# A minibinder for the PA domain of SBT5.5

A phenylalanine carried on a loop is the landmark of this site on the PA domain of the subtilisin-like protease SBT5.5 from Arabidopsis thaliana. Around it lie nonpolar side chains and accessible backbone groups, which a 63-residue minibinder engages. All structures and binding effects described here are computed, not measured.

Target sequence: YAPLVYAPDVVVPGVSRNDAMLCLPNALSPDHVRGKVVLCLRGYGSGSTIGKGLEVKRAGGVGMILANSRDNDAFDVESHFVPTALVFSSTVDRIL

Starting binder: GPKEYHIDPSIVEEYLELLKKEASPDVYEFALKKRDEARKKGMSPQEILVLLIQAYQYAKARR

Computed backbone of the complex, before any changes:
Amino acid sequence: YAPLVYAPDVVVPGVSRNDAMLCLPNALSPDHVRGKVVLCLRGYGSGSTIGKGLEVKRAGGVGMILANSRDNDAFDVESHFVPTALVFSSTVDRIL
Amino acid sequence: GPKEYHIDPSIVEEYLELLKKEASPDVYEFALKKRDEARKKGMSPQEILVLLIQAYQYAKARR
Repeated sequence: YAPLVYAPDVVVPGVSRNDAMLCLPNALSPDHVRGKVVLCLRGYGSGSTIGKGLEVKRAGGVGMILANSRDNDAFDVESHFVPTALVFSSTVDRIL
Repeated sequence: GPKEYHIDPSIVEEYLELLKKEASPDVYEFALKKRDEARKKGMSPQEILVLLIQAYQYAKARR
């Protein structure tokens, strides 16, 4: 049974909460992520969503919920290194 | 330790309804089976959500 953590809450000391929110490389604390599902923000950058899943996996996460900046992409087919669900931004408001 | 969140189980059901609209009947039925299996294993709602979307992606890729 894996709880959910919000990525900025599990940031590595010295790394910005914005970098953790986007699940950028090395931003997530393994001590706080291991065995958990991580909520990441997709952001506006192109082509980087697979890297977010890799970071969650590196930190020991068992899955990723990826908050989409566009509500029409919830079922986009992407191969991630961890089980991943793209969710609408409105869904994030109901979680947090 | 960091705050732990819990997804309302109704969110899982809402995403299943979206899947019903977007997927073929056999892919939708596969997702329902995965949801039911995961519940029997005592998986959390957030785990079930990622599992069911992963099952959809897997079923779609095998077509």

The binder's first and third helices meet that phenylalanine, the target's Phe75, while its opening loop pairs with the backbone of target Leu4. Each variant is built from and compared with the current lead, initially the starting binder.

## 1. P2Q

Placed in the current lead, P2Q seems highly unfavorable to predicted binding. Binder Pro2 rests against target Asp9, Val10 and His32, whereas glutamine yields no reliable complex. Proline's rigid ring may help hold the opening loop in place.

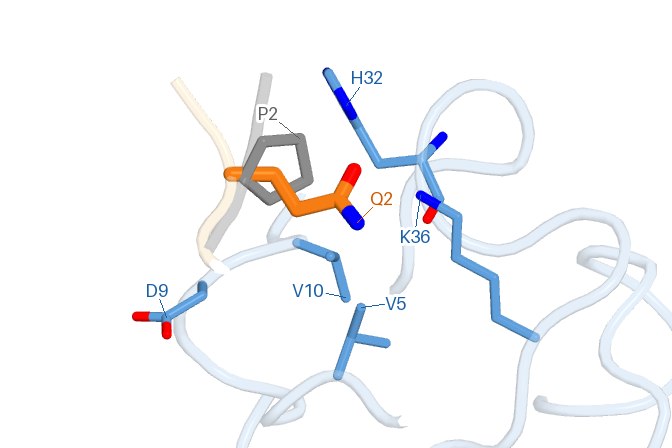
P2Q near target Asp9, Val10 and His32, with the old side chain gray, the new one orange and target residues blue. Only one of the repeated predictions is pictured each time, with dashes for its possible hydrogen bonds; only those that persist from model to model count as bonds in the text.

## 2. P2N, Y5V, E22I and G42Y

Per the model, combining P2N, Y5V, E22I and G42Y probably lowers affinity sharply. Besides Pro2, the binder gives up Tyr5, which covers target Leu4, Ile95 and Leu96, and Glu22, which meets target Phe75. No dependable pose emerges, and no single mutation can be blamed.

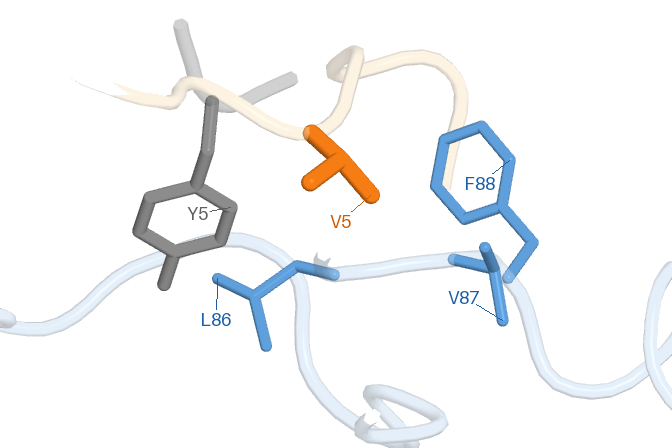
Y5V, with the old binder overlaid on the new pose, beside target Leu86, Val87 and Phe88.

## 3. Q46M

The Q46M change greatly hurts predicted binding. Gln46, in the binder's third helix, hydrogen-bonds to the backbone of target Ala2 and lies against Pro3, Leu4 and Val37. Methionine is similar in size but lacks the amide, which may explain why the binder's placement becomes uncertain.

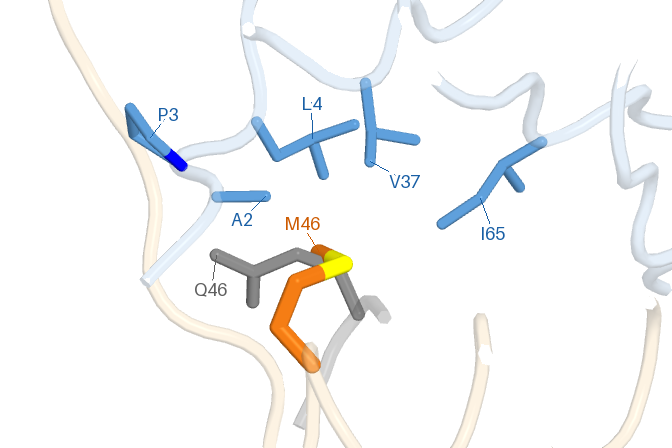
Q46M beside target Ala2, Pro3, Leu4 and Val37.

## 4. Y15F, L19A, R35I and Q46E

The Y15F, L19A, R35I and Q46E mutant looks like a large step backward in the model. Binder residue 15 loses its hydrogen bonds to target Phe88 and Thr91 and moves to Phe75, which binder residue 19 releases. Binder Glu46 keeps target Leu4 but drops the Ala2 bond. Missing hydrogen-bond donors are a plausible cause.

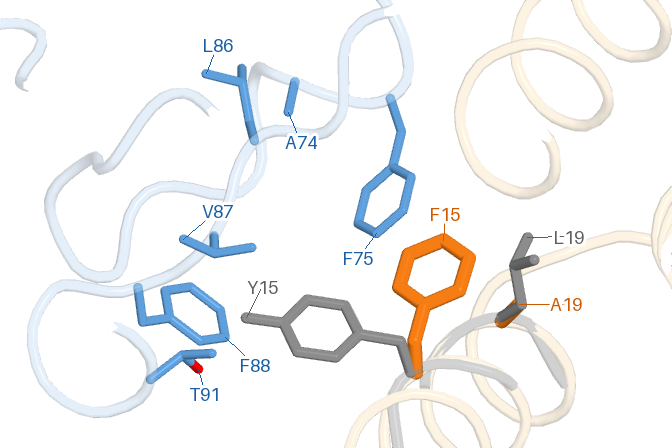
Y15F and L19A near target Phe75, Phe88 and Thr91.

## 5. I11T, L18W, G42Y and E47F

If the binder undergoes I11T, L18W, G42Y and E47F, its complex is expected to form far less readily. In the lead, Ile11 meets target Thr91 and Arg94, Leu18 bridges target Phe75 and Phe88, and Glu47 bonds to the target's Ala2 backbone. Lost bonding or added bulk may matter, but the new pose is too uncertain to tell.

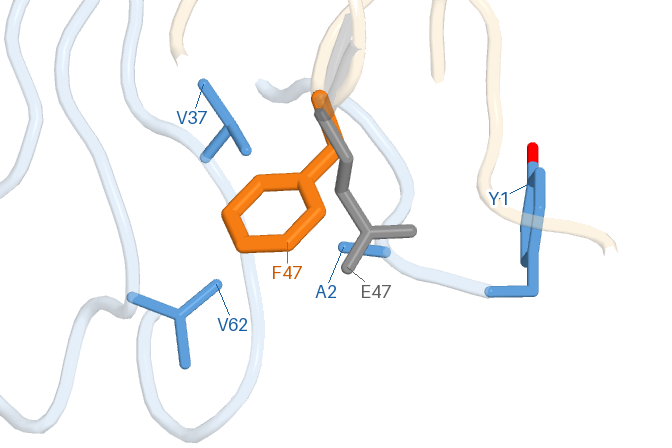
E47F near target Tyr1 and Ala2.

## 6. Q46F

Probably, Q46F leaves the modelled binder holding the target slightly more tightly. Binder residue 46 trades its bond to target Ala2 for packing against Val37, Gly63, Met64, Ile65 and Pro83. A rigid ring on this nonpolar patch may repay the lost bond where flexible methionine cannot. This variant becomes the current lead.

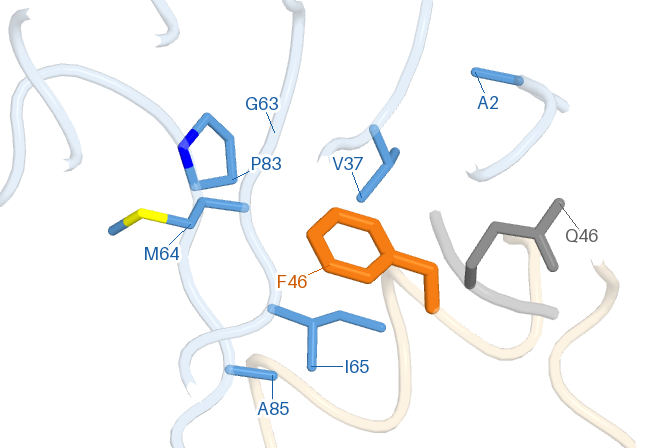
Q46F among target Val37, Gly63, Met64, Ile65 and Pro83.

## 7. L18I, V50A, I53G and K60Y

It seems that L18I, V50A, I53G and K60Y together are unfavorable to predicted binding. Binder Ala50 keeps target Ala85 but loses Pro83 and Thr84, while binder Gly53 gives up target Ala85 and Leu86. Thinner packing along the third helix may be responsible, though no mutation is isolated.

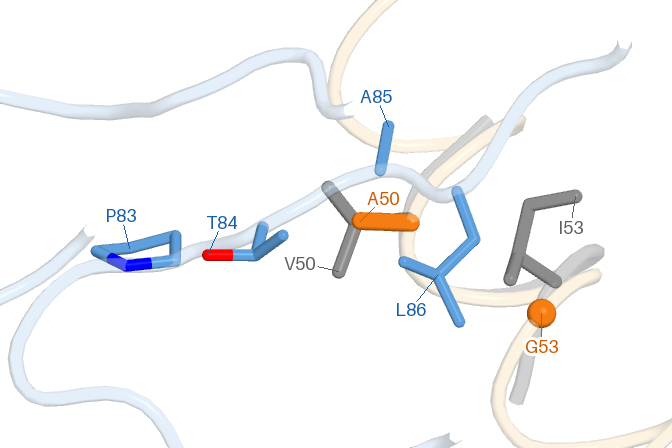
V50A and I53G opposite target Pro83 through Leu86.

## 8. P2F, E14M, L18V and Q57Y

Per the model, the set P2F, E14M, L18V and Q57Y probably lowers affinity a great deal. It removes binder Pro2 and the salt bridge from binder Glu14 to target Arg94, which neutral methionine cannot replace. Either loss could contribute to the lack of a credible complex.

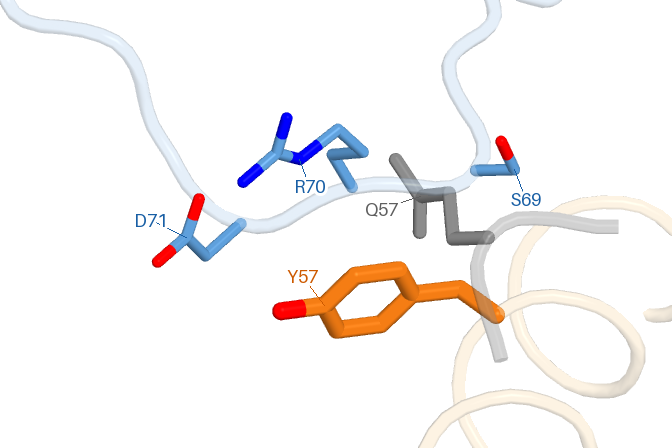
Q57Y, with the old binder overlaid on the new pose, near target Ser69, Arg70 and Asp71.

## 9. F46V

The F46V change badly hurts computed binding. Binder Val46 touches target Leu4 and Val37 but no longer reaches Gly63, Met64, Ile65 or Pro83. Nonpolar character alone appears insufficient, since valine offers neither phenylalanine's reach nor glutamine's hydrogen bond.

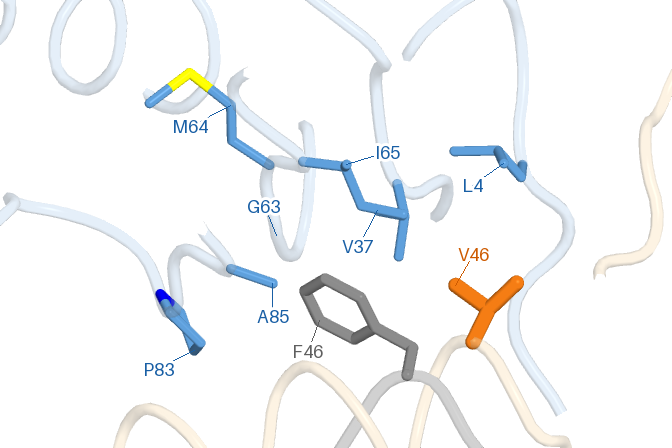
F46V with target Leu4, Val37, Ile65 and Pro83.

## 10. I11W

The I11W mutant looks like a wash for predicted affinity. Tryptophan, in the binder's first helix, keeps target Thr91 and exchanges Arg94 for Leu4, Ile65, Val87 and Ile95. Binder Tyr5 and Tyr15 lose contacts, perhaps cancelling the gain. The lead keeps Ile11.

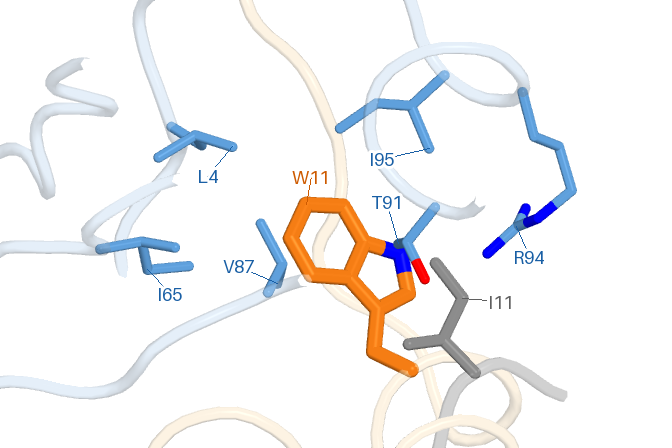
I11W among target Leu4, Ile65, Val87, Thr91 and Ile95.

## 11. Y15F

If the binder undergoes Y15F, its complex is predicted to form much less readily. Binder Tyr15 hydrogen-bonds to target Thr91 and the Phe88 backbone. Removing only its hydroxyl leaves no trustworthy pose, suggesting that those bonds help position the first helix in this lead.

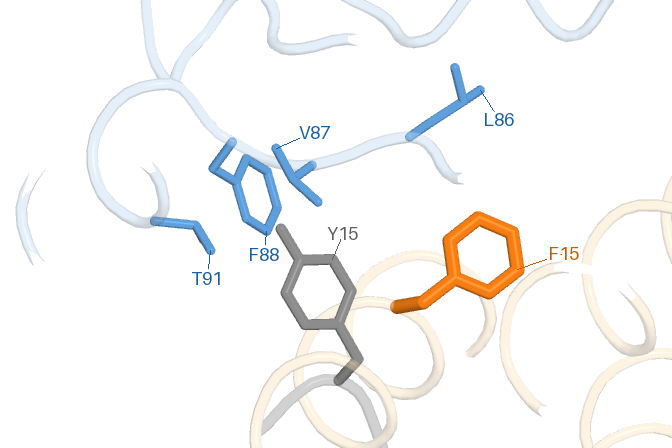
Y15F beside target Val87, Phe88 and Thr91.

## 12. K3V

K3V probably leaves the binder attached far less tightly, by prediction. Lys3, in the binder's opening loop, only grazes target Leu4, Val5 and Asp9, yet with valine the docking becomes unreliable. These light contacts do not explain so large an effect.

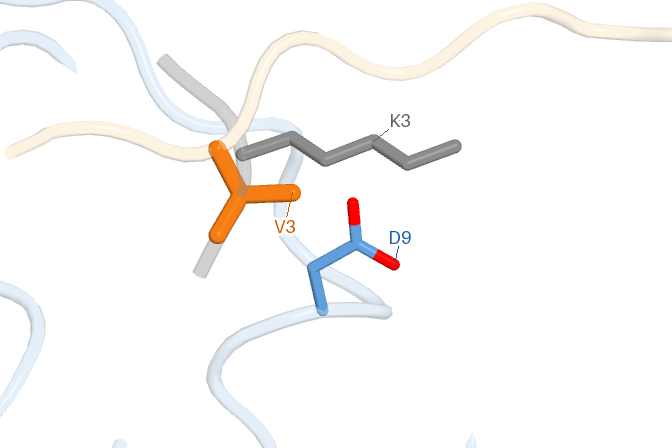
K3V near target Asp9.

## 13. Q57K

In the current lead, Q57K appears unfavorable to modelled binding. Binder Gln57 hardly engages the target, whereas lysine lies against target Phe75 and Asp76 and bonds to the Phe75 backbone. However, binder Tyr15 loses target Val87 and its bond to Phe88, which may outweigh the local gain.

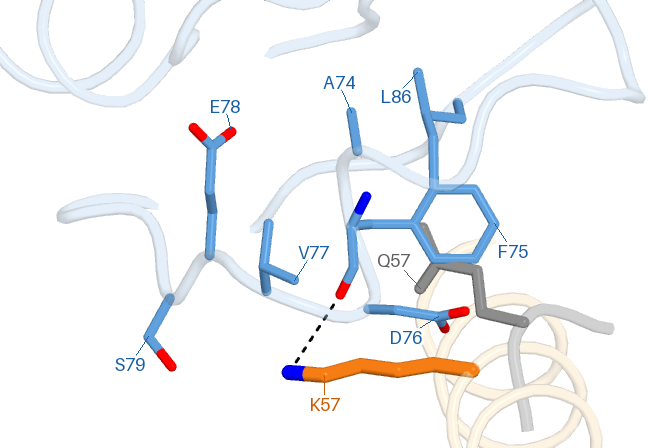
Q57K beside target Phe75, Asp76 and Val77.

## 14. I11T, F46E, L49F and V50A

According to the model, I11T, F46E, L49F and V50A together probably cut affinity steeply. No convincing complex remains. Binder residue 46 now offers charge to a nonpolar patch, and residues 11 and 50 lose nonpolar bulk, any of which could contribute.

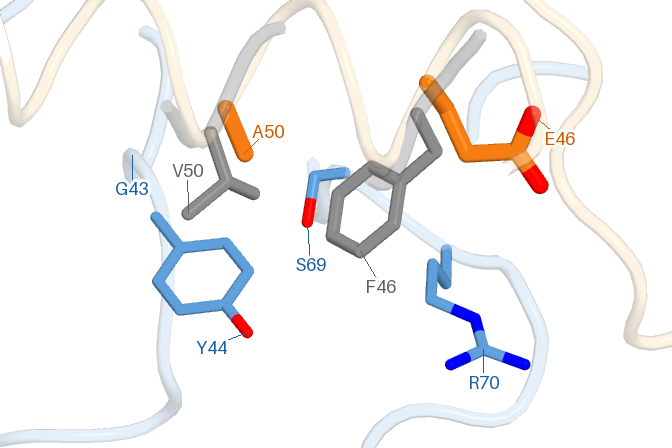
F46E and V50A, with the old binder overlaid on the new pose, near target Gly43, Tyr44, Ser69 and Arg70.

## 15. H6L, I7M, V50H and Y56W

The combined H6L, I7M, V50H and Y56W change severely hurts predicted binding. In the lead, Ile7 meets target Ile65, and Val50 fits against target Pro83, Thr84 and Ala85. A larger, polar histidine may suit that stretch poorly, but the pose is uncertain and the cause unresolved.

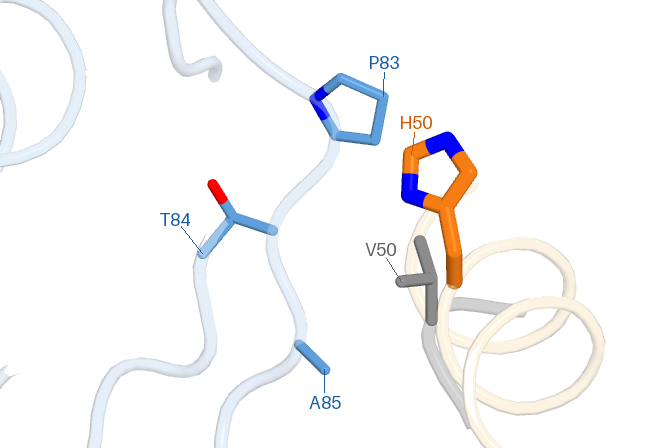
V50H opposite target Pro83, Thr84 and Ala85.

## 16. K60H

The K60H mutant looks like a major step backward in computed binding. Lys60, near the end of the binder's third helix, has no lasting target contact in this lead, yet histidine leaves the complex ill-defined. The contacts offer no explanation.

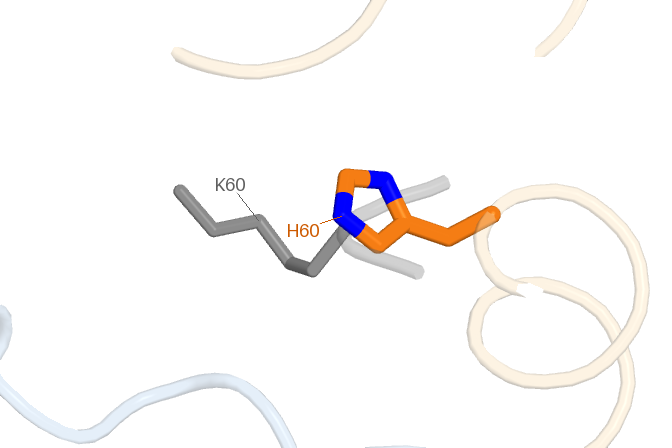
K60H, with the old binder overlaid on the new pose and no target residue close enough to draw.

## 17. H6Y

If the binder undergoes H6Y, its complex is expected to form more readily. His6, in the binder's opening loop, merely brushes target Ile95, whereas tyrosine settles against target Pro3. Aromatic rings pair well with proline, a likely source of the gain. This variant, carrying Q46F and H6Y, becomes the current lead.

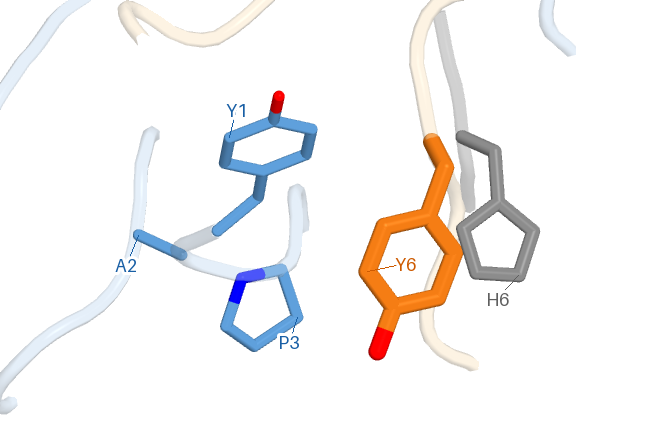
H6Y beside target Tyr1, Ala2 and Pro3.

## 18. S10K, F46Q, I53G and Q54E

Probably, S10K, F46Q, I53G and Q54E together tighten predicted binding. Binder Gln46 regains its bond to target Ala2, and binder Glu54 now meets target Pro83 and pairs backbone to backbone with Thr84. Binder Gly53 sheds packing but may let the helix approach more closely. Binder residue 10 loses its bond to target Arg94, and binder Tyr15 releases target Val87 and Phe88.

Credit belongs to the set, especially as I53G also appears in the unfavorable seventh variant. All four mutations pass into the current lead.

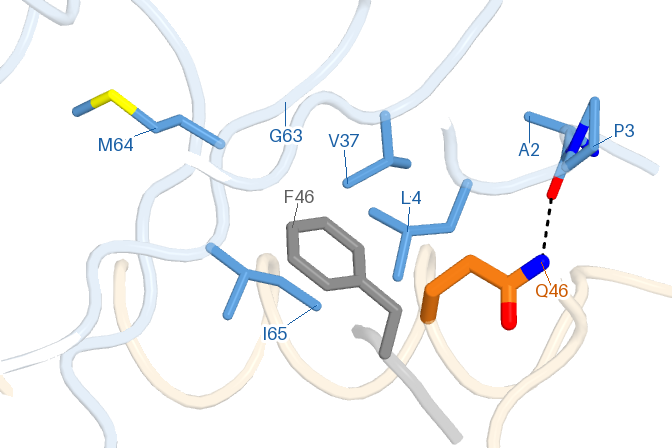
F46Q among target Ala2, Pro3, Leu4, Val37 and Ile65.

## 19. E14W, Q46W, V50Y and L51V

It seems that E14W, Q46W, V50Y and L51V together are very unfavorable to predicted binding. Binder Trp14 replaces the salt bridge to target Arg94 with packing, and binder Val51 falls short of target Pro83. The pose shifts, and binder residues 44, 46 and 47 lose their bonds to target Ala2, perhaps because the large rings displace the helix.

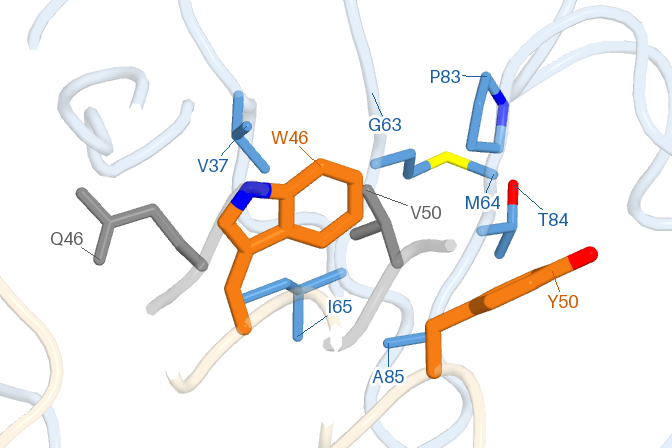
Q46W and V50Y near target Val37, Pro83, Thr84 and Ala85.

## What the target asks of a binder

The best design overall is variant 18, predicted to bind far better than the start and with a confidently modelled interface. It carries H6Y, S10K, I53G and Q54E, with position 46 back at glutamine.

Final binder: GPKEYYIDPKIVEEYLELLKKEASPDVYEFALKKRDEARKKGMSPQEILVLLGEAYQYAKARR

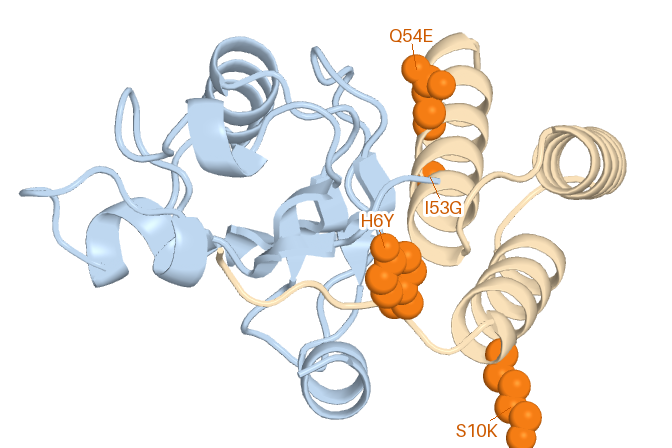
The final complex, with the target pale blue, the binder pale orange and side chains that differ from the start as orange spheres.

The predictions favor a binder that bonds to the target's backbone and surrounds those bonds with well-fitted packing. In the binder's opening loop, they favor rigid Pro2, retention of Lys3, Tyr5 along target Leu4, and an aromatic Tyr6 against target Tyr1 and Pro3. In the first helix, the preferred design keeps nonpolar Ile11 on target Thr91, acidic Glu14 opposite target Arg94, and Leu18 on target Phe75.

Binder position 46 does best with glutamine, which joins Ser44 and Glu47 in bonding to target Ala2, or with phenylalanine, which covers the adjacent nonpolar patch. Compact Val50 and the Gly53 and Glu54 combination suit target Pro83 and Thr84, although none is tested alone.

The predictions disfavor methionine or valine at binder position 46, and combinations that crowd the third helix with large rings. They also caution against removing the binder's Tyr15 hydroxyl while it engages the target, and against assuming that lightly engaged residues such as Lys3 and Lys60 are free to change.